# Editing a minibinder against a bacterial SCP domain

The target is an SCP domain-containing protein from bacteria.

Target sequence: MLGLINQERTNQGLAPYSLQAPLQAAARLHSTDMACNDFLSHTGSDGSTVRDRIERQGYSWSWAGENIFATGDTSSNAPQRAFTWWMNSAPHRANLLSPNYTDIGLGYAYSADSSYGGYFTAVFARP

Starting 64-residue binder: VRLEESFPTVAEAIAALRAKRPEARARGERPWFEVPLSRDEAGGRVTVGIDPDGDPALSWQALR

Folding the sequences together gives this model.
Amino acid sequence: MLGLINQERTNQGLAPYSLQAPLQAAARLHSTDMACNDFLSHTGSDGSTVRDRIERQGYSWSWAGENIFATGDTSSNAPQRAFTWWMNSAPHRANLLSPNYTDIGLGYAYSADSSYGGYFTAVFARP
Amino acid sequence: VRLEESFPTVAEAIAALRAKRPEARARGERPWFEVPLSRDEAGGRVTVGIDPDGDPALSWQALR
């Protein structure tokens, strides 16, 4: 997933996103929250916002964004499906190609008991 | 196809998108749709979409 995003950013003349451990943790925890608690939202089950989750991991931000994609497809093609969909949706594409973010974190979780199965989260930020 | 409605929850937005998908396909429009949630989720704007297979996607951007 990160390679697809950064290749497209380079193709557009943008600096590649830097993978940051605090954003990765925030993204993974949110995917896990959605899968385990069976919901689909940018608001966590504890009422947390995207900003709250980033800050809880020790990241200070001036810009932040988040993309989510949920699918029961567990094949190795599912990350590309998320990327392709986000690129074909203007508000999702804006987060992928923003000149305002510098950093990214990516998370995924799966629960067979959840409504959608698998949950991709991409967190975008700038200090 | 972007809907002009606002919805209190993501689930209601998804249901509305799914209800509109056959009409858009019948008119030869793109097979995915977006619905903005006007509700401020923690100071951000939320957009909800659904892909051609019915799988949902969400986007959040901080309001500035």
């Amino acid at each position: 997933m990160l390679g697809l995003i950064n290749q497209e950013r380079t193709n557009q003349g943008l600096a590649p996103y830097s993978l940051q451990a605090p954003l990765q943790a925030a993204a993974r925890l949110h995917s896990t929250d959605m899968a385990c608690n069976d919901f689909l939202s940018h608001t966590g089950s504890d009422g947390s916002t995207v900003r709250d989750r980033i800050e809880r991991q020790g990241y200070s931000w001036s810009w932040a964004g988040e993309n989510i994609f949920a699918t029961g497809d567990t094949s190795s093609n599912a990350p590309q499906r998320a990327f392709t969909w986000w690129m074909n949706s203007a508000p999702h594409r804006a987060n992928l190609l923003s000149p305002n973010y510098t950093d990214i974190g990516l998370g995924y979780a799966y629960s067979a008991d959840s409504s959608y199965g698998g949950y991709f989260t991409a967190v975008f930020a700038r200090p | 196809v972007r809907l002009e409605e606002s919805f209190p929850t993501v689930a209601e937005a998804i249901a509305a998108l799914r209800a509109k998908r056959p009409e858009a396909r019948a008119r030869g429009e793109r097979p995915w749709f977006e619905v903005p949630l006007s509700r401020d989720e923690a100071g951000g704007r939320v957009t909800v979409g659904i892909d051609p297979d019915g799988d949902p996607a969400l986007s959040w951007q901080a309001l500035r």

The site spans a target strand from Trp63 to Thr71, neighbouring loops, and helical residues including Arg81, Trp85, Pro91 and His92. The binder's third strand pairs with that target strand. All structures and binding effects here are computed estimates, untested by experiment. Each mutant is compared with the parent, the best design so far.

## 1. What verdict would you give F33P + E41Q + Q61R for predicted binding?

Unfavourable; predicted binding goes down. In the parent, first-strand Phe33 grazes target Trp85, loop residue Glu41 hydrogen-bonds to target Ser41 and Thr43, and third-strand Gln61 bonds to target Pro91's backbone. The mutant cannot be placed reliably. Proline may disrupt the strand, but any of the edits could be responsible.

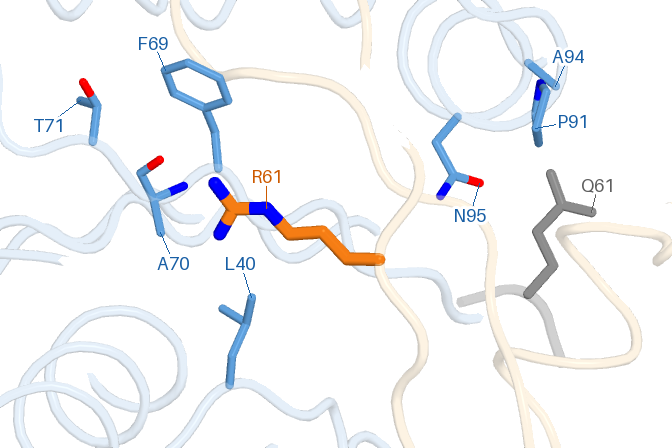
Q61R, laid onto the parent's pose near target Pro91, Ala94 and Asn95, with the old side chain gray, the new one orange and target residues blue. In every panel, a dashed line is a polar contact in that particular model; only those that persist from model to model count as bonds in the text.

## 2. Would you expect W32L + Q61R to loosen the binder's hold?

Yes, it is predicted to loosen, and no dependable pose emerges. The parent's loop residue Trp32 rests against target Trp85 and Asn88, and leucine offers less surface. Both mutants carrying the long, charged Arg61 fare worse, which casts suspicion on it without isolating it.

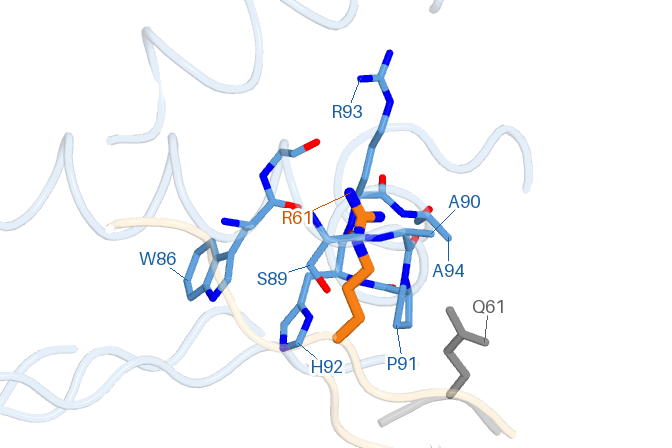
Q61R, laid onto the parent's pose near target Ala90, Pro91 and Ala94.

## 3. Would S59L + R64W be preferred over the parent for engaging the target?

No, the parent is predicted to bind better. Its third-strand Ser59 nestles against target Pro91 and His92 and hydrogen-bonds to target Asn95, while terminal Arg64 bonds to target Ser62's backbone. The mutant's position is uncertain, but leucine lacks serine's hydroxyl and may crowd this polar spot.

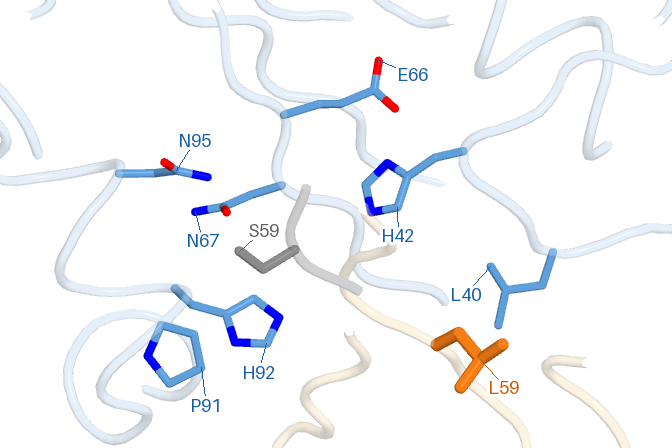
S59L, laid onto the parent's pose among target His42, Pro91, His92 and Asn95.

## 4. Does I50Y + A57H still hold the modelled target as well as before?

No, it is predicted to hold less well, with no trustworthy pose. The parent's second-strand Ile50 only brushes target Trp85, whereas third-strand Ala57 tucks against target Trp85 and His92. Both edits add rings, plausibly more bulk than the space allows.

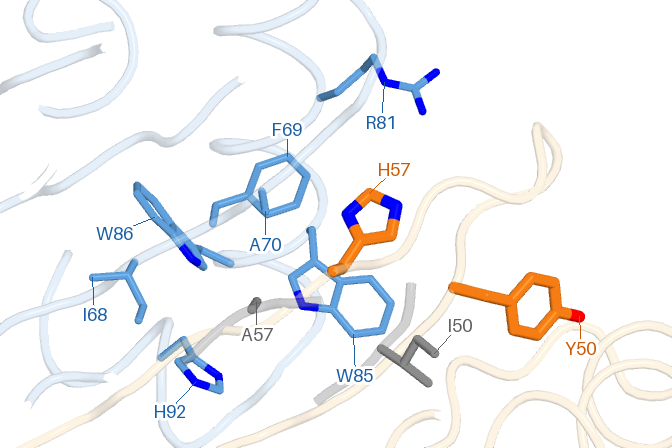
A57H and I50Y near target Phe69, Trp85 and His92.

## 5. Does P56L + A62P show enhanced predicted affinity over the parent?

Yes, predicted affinity is enhanced, and this mutant becomes the parent. At the start of the third strand, Leu56 keeps proline's contacts with target Leu40 and Tyr116 and its backbone bond to target Ala70, though it packs less against that alanine. Further along, Pro62 trades a backbone bond to target Ala64 for packing against target Trp63 and Ala64.

Elsewhere, binder Ile14 reaches target Leu40, binder Arg30 displaces Trp32 at target Trp85 and Asn88, and binder Glu34 loses its bond to target Ser89. Better nonpolar fit may explain the gain, but neither edit is isolated.

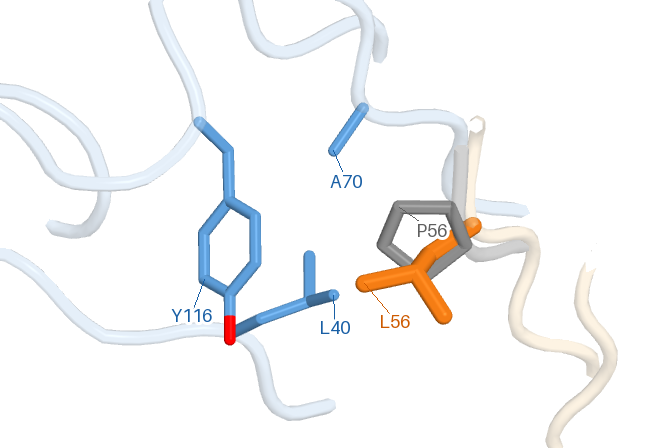
P56L beside target Leu40, Ala70 and Tyr116.

## 6. How would you judge R30K + W60K for predicted binding?

Very unfavourably; predicted binding falls sharply and the pose becomes unreliable. Loop residue Arg30 lies against target Trp85 and Asn88, and lysine preserves its charge. Third-strand Trp60 spreads across target His42, Val50, Arg51, Ala64 and Gly65. A slender, charged lysine cannot replace that broad ring, making W60K the likelier cause.

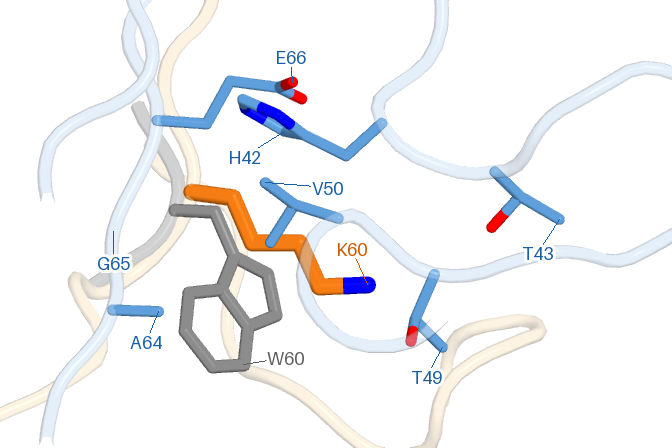
W60K, laid onto the parent's pose near target His42, Val50, Ala64 and Gly65.

## 7. Would you expect V10I + A57E to weaken the binder's grip?

Yes, the predicted grip is far weaker, with no convincing placement. In the binder's helix, Val10 just skims target Leu40. Glutamate at 57 would force a charge against target Trp85 and His92. Both larger replacements for Ala57 appear in poorer mutants, suggesting that space is tight.

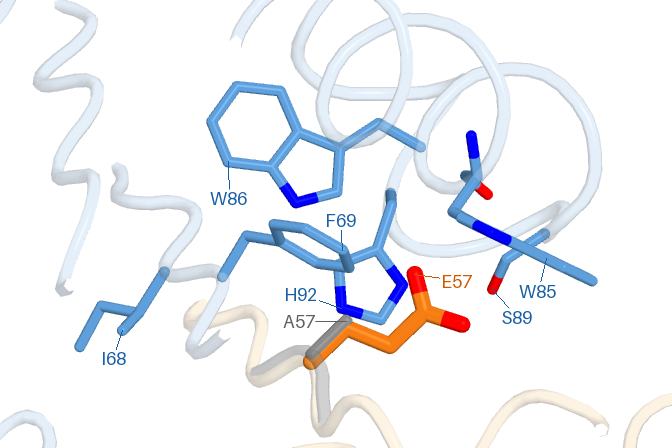
A57E near target Phe69, Trp85 and His92.

## 8. Would A42I + D51N be favoured over the parent for engaging the target?

No; neither is predicted to bind better, so the parent stays. Loop residue Ala42 hardly reaches target Arg51, while Ile42 settles against target Thr49. In the second strand, Asn51 stays against target Trp85 but loses aspartate's hydrogen bond to it. The changes may cancel, or both may matter little.

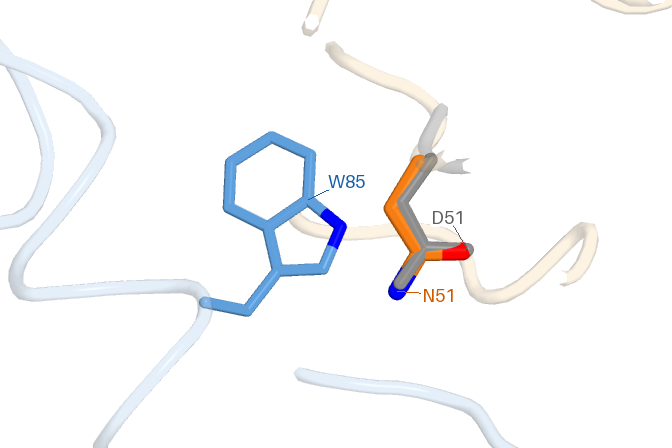
D51N beside target Trp85.

## 9. Does V10I + L56I keep the parent's predicted hold?

Yes, it is predicted to hold about as well, and the parent is retained. Binder Ile10 now touches target Ser41, and Ile56 reproduces leucine's contacts with target Leu40, Tyr116 and Ala70. Binder Arg30 leaves target Asn88. Since V10I is tolerated here, A57E probably caused the drop in mutant 7.

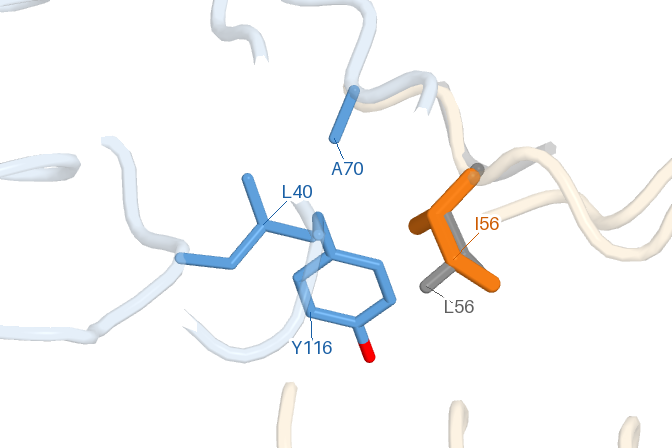
L56I beside target Leu40, Ala70 and Tyr116.

## 10. Does G49F + P62K improve on the parent's predicted affinity?

No, predicted affinity is greatly diminished, and the pose is unresolved. The parent's second-strand Gly49 sits at the edge of target Trp85, where phenylalanine might clash. Lysine at 62 replaces the compact ring lying against target Trp63 and Ala64 with a flexible, charged chain. Either could hurt.

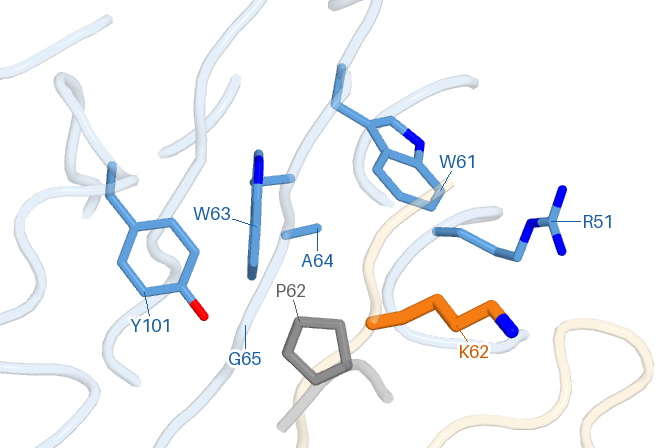
P62K near target Trp63, Ala64 and Tyr101.

## 11. What is your verdict on A19R + P22A + P31V for predicted binding?

Strongly favourable; predicted binding rises greatly, giving a new parent. Yet binder positions 19 and 22 in the helix and 31 in a loop make no lasting target contact, before or after.

Instead, binder Trp32 retakes target Trp85 from Arg30, Glu34 regains target Ser89, and Ala42 meets target Thr49. Binder Ile14 and Arg18 withdraw from target Leu40 and Tyr116. Removing prolines may let the fold settle better, though the contacts alone do not explain so large a gain.

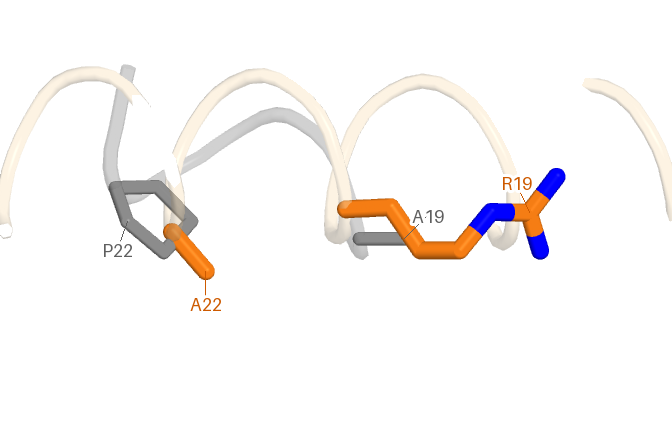
A19R and P22A, with no target residue close enough to be drawn.

## 12. Would you expect E34A + D55Y to loosen the hold?

Yes, the modelled hold loosens. First-strand Ala34 cannot make glutamate's hydrogen bond to target Ser89. Third-strand Tyr55 lies against target Phe69, Thr71 and Arg81, but gives up aspartate's hydrogen bond to Thr71 and salt bridge to Arg81. Binder Asp53 also loses its bridge to that arginine. Packing seems a poor substitute for these polar links.

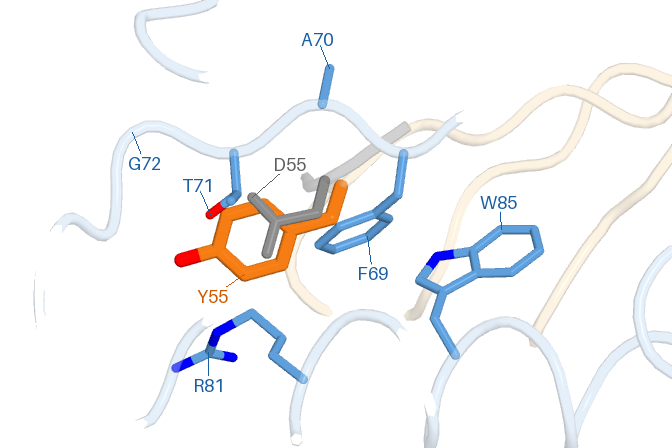
D55Y beside target Phe69, Thr71 and Arg81.

## 13. Would G43D + V46L + D55A be preferred over the parent?

No, the parent is predicted to bind far better. Binder loop position 43 stays clear of the target, and second-strand Leu46 meets target His42 as valine does. Ala55 keeps only target Phe69, and binder Asp53 again loses target Arg81.

Binder Asp51 trades its bond to target Trp85 for a bridge to Arg81, and binder Ser59 gains bonds to target Asn67 and Asn95, apparently without compensating. Both mutants lacking Asp55 suggest that its carboxylate matters.

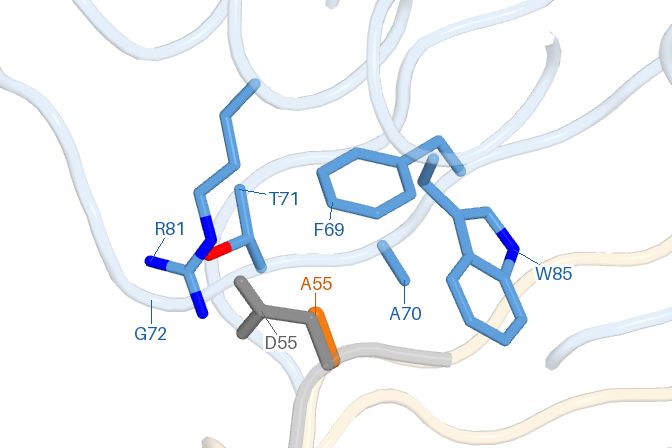
D55A beside target Phe69, Thr71 and Arg81.

## 14. Does I50M + L58F hold the modelled target as well as the parent?

No, its predicted hold is much poorer. Binder Met50, like isoleucine, only grazes target Trp85. Third-strand Phe58 keeps leucine's backbone bonds and contacts with target Leu40 and His42, but exchanges packing against target Ser41 for Ile68. Binder Asp55 loses its backbone bond to target Trp85. The rigid ring may shift the strand, though these modest changes hardly explain the size of the drop.

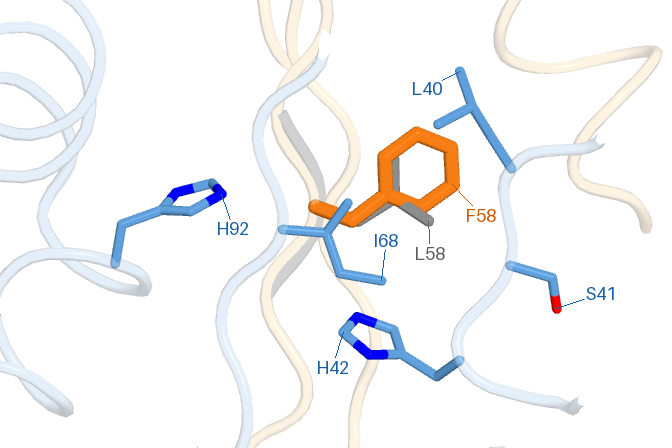
L58F among target Leu40, Ser41, His42 and Ile68.

## 15. Does R18K + T47A show enhanced predicted affinity?

No, predicted affinity is comparable, so the parent stands. In the helix, Lys18 touches and hydrogen-bonds to target Tyr116, which arginine scarcely reaches. Second-strand Ala47 keeps threonine's contact with target Pro91. Binder Ile14 and Glu34 gain packing against target Leu40 and Pro91 respectively, while Asp55 loses its backbone bond to target Trp85. Extra contacts need not mean a better design.

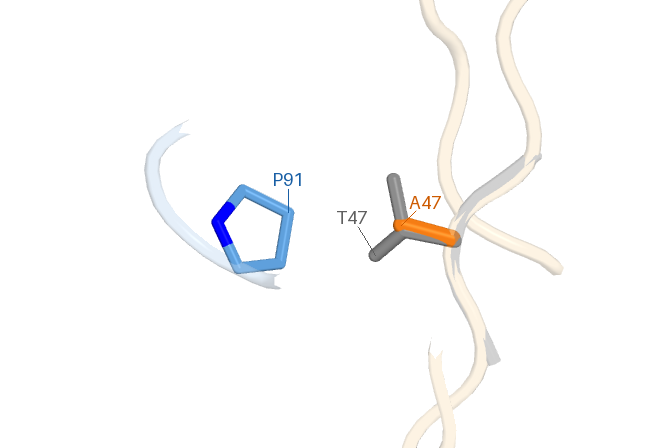
T47A beside target Pro91.

## 16. What verdict would you give A16F + W32L for predicted binding?

Favourable; predicted binding goes up, and both edits are kept. Helix position 16 has no persistent target contact as alanine or phenylalanine. Binder Leu32 keeps tryptophan's contact with target Trp85 but loses target Asn88. The contacts do not explain the gain; Phe16 might help the binder's own packing. W32L also appears in mutant 2, whose decline may therefore reflect Q61R or the different parent.

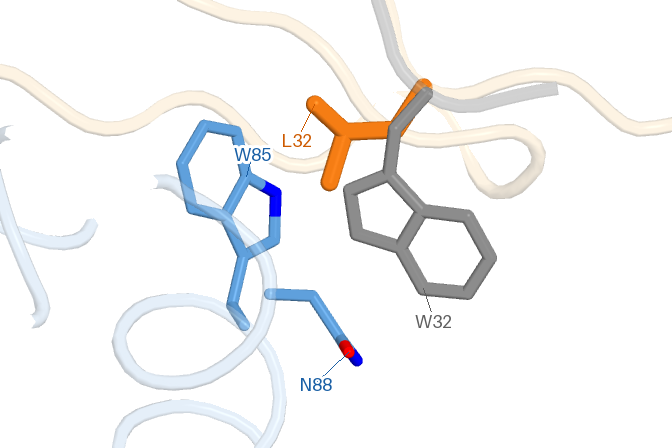
W32L near target Trp85 and Asn88.

## What this target wants

The best design carries A16F + A19R + P22A + P31V + W32L + P56L + A62P. It is predicted to bind far better than the start, with a confidently modelled interface.

Final sequence: VRLEESFPTVAEAIAFLRRKRAEARARGERVLFEVPLSRDEAGGRVTVGIDPDGDLALSWQPLR

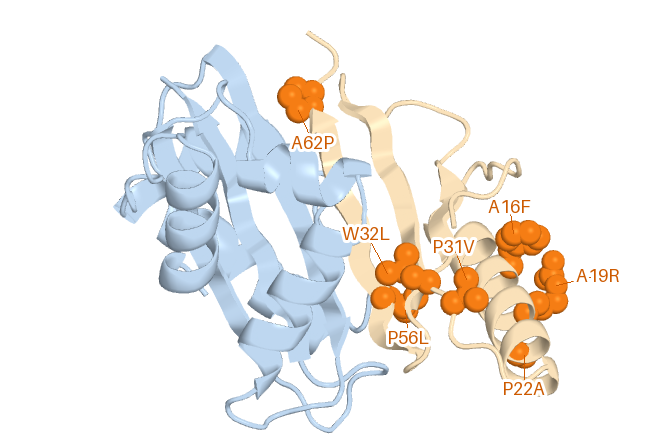
The whole final complex, with the target pale blue, the binder pale orange and side chains that differ from the start as orange spheres.

The predictions favour a binder strand, positions 55 to 62, that pairs its backbone with target Glu66, Ile68 and Ala70. Along it, they favour aspartate at 55 for target Thr71 and Arg81, supported by binder Asp53; leucine or isoleucine at 56 for target Leu40 and Tyr116; and a small alanine at 57 against target Trp85 and His92. Next come leucine at 58, a small serine at 59, a broad tryptophan at 60 across target His42 and Val50, glutamine at 61, and proline at 62 against target Trp63.

Beyond that strand, the favoured design has leucine at 32 against target Trp85 and glutamate at 34 bonding to target Ser89. Edits away from the interface, including proline removal, also accompany predicted gains.

The predictions discourage losing the acid at 55, adding bulk at 57 to 59, and placing long, positively charged side chains at 60 to 62. Because every mutant combines edits, these preferences for individual positions remain inferences.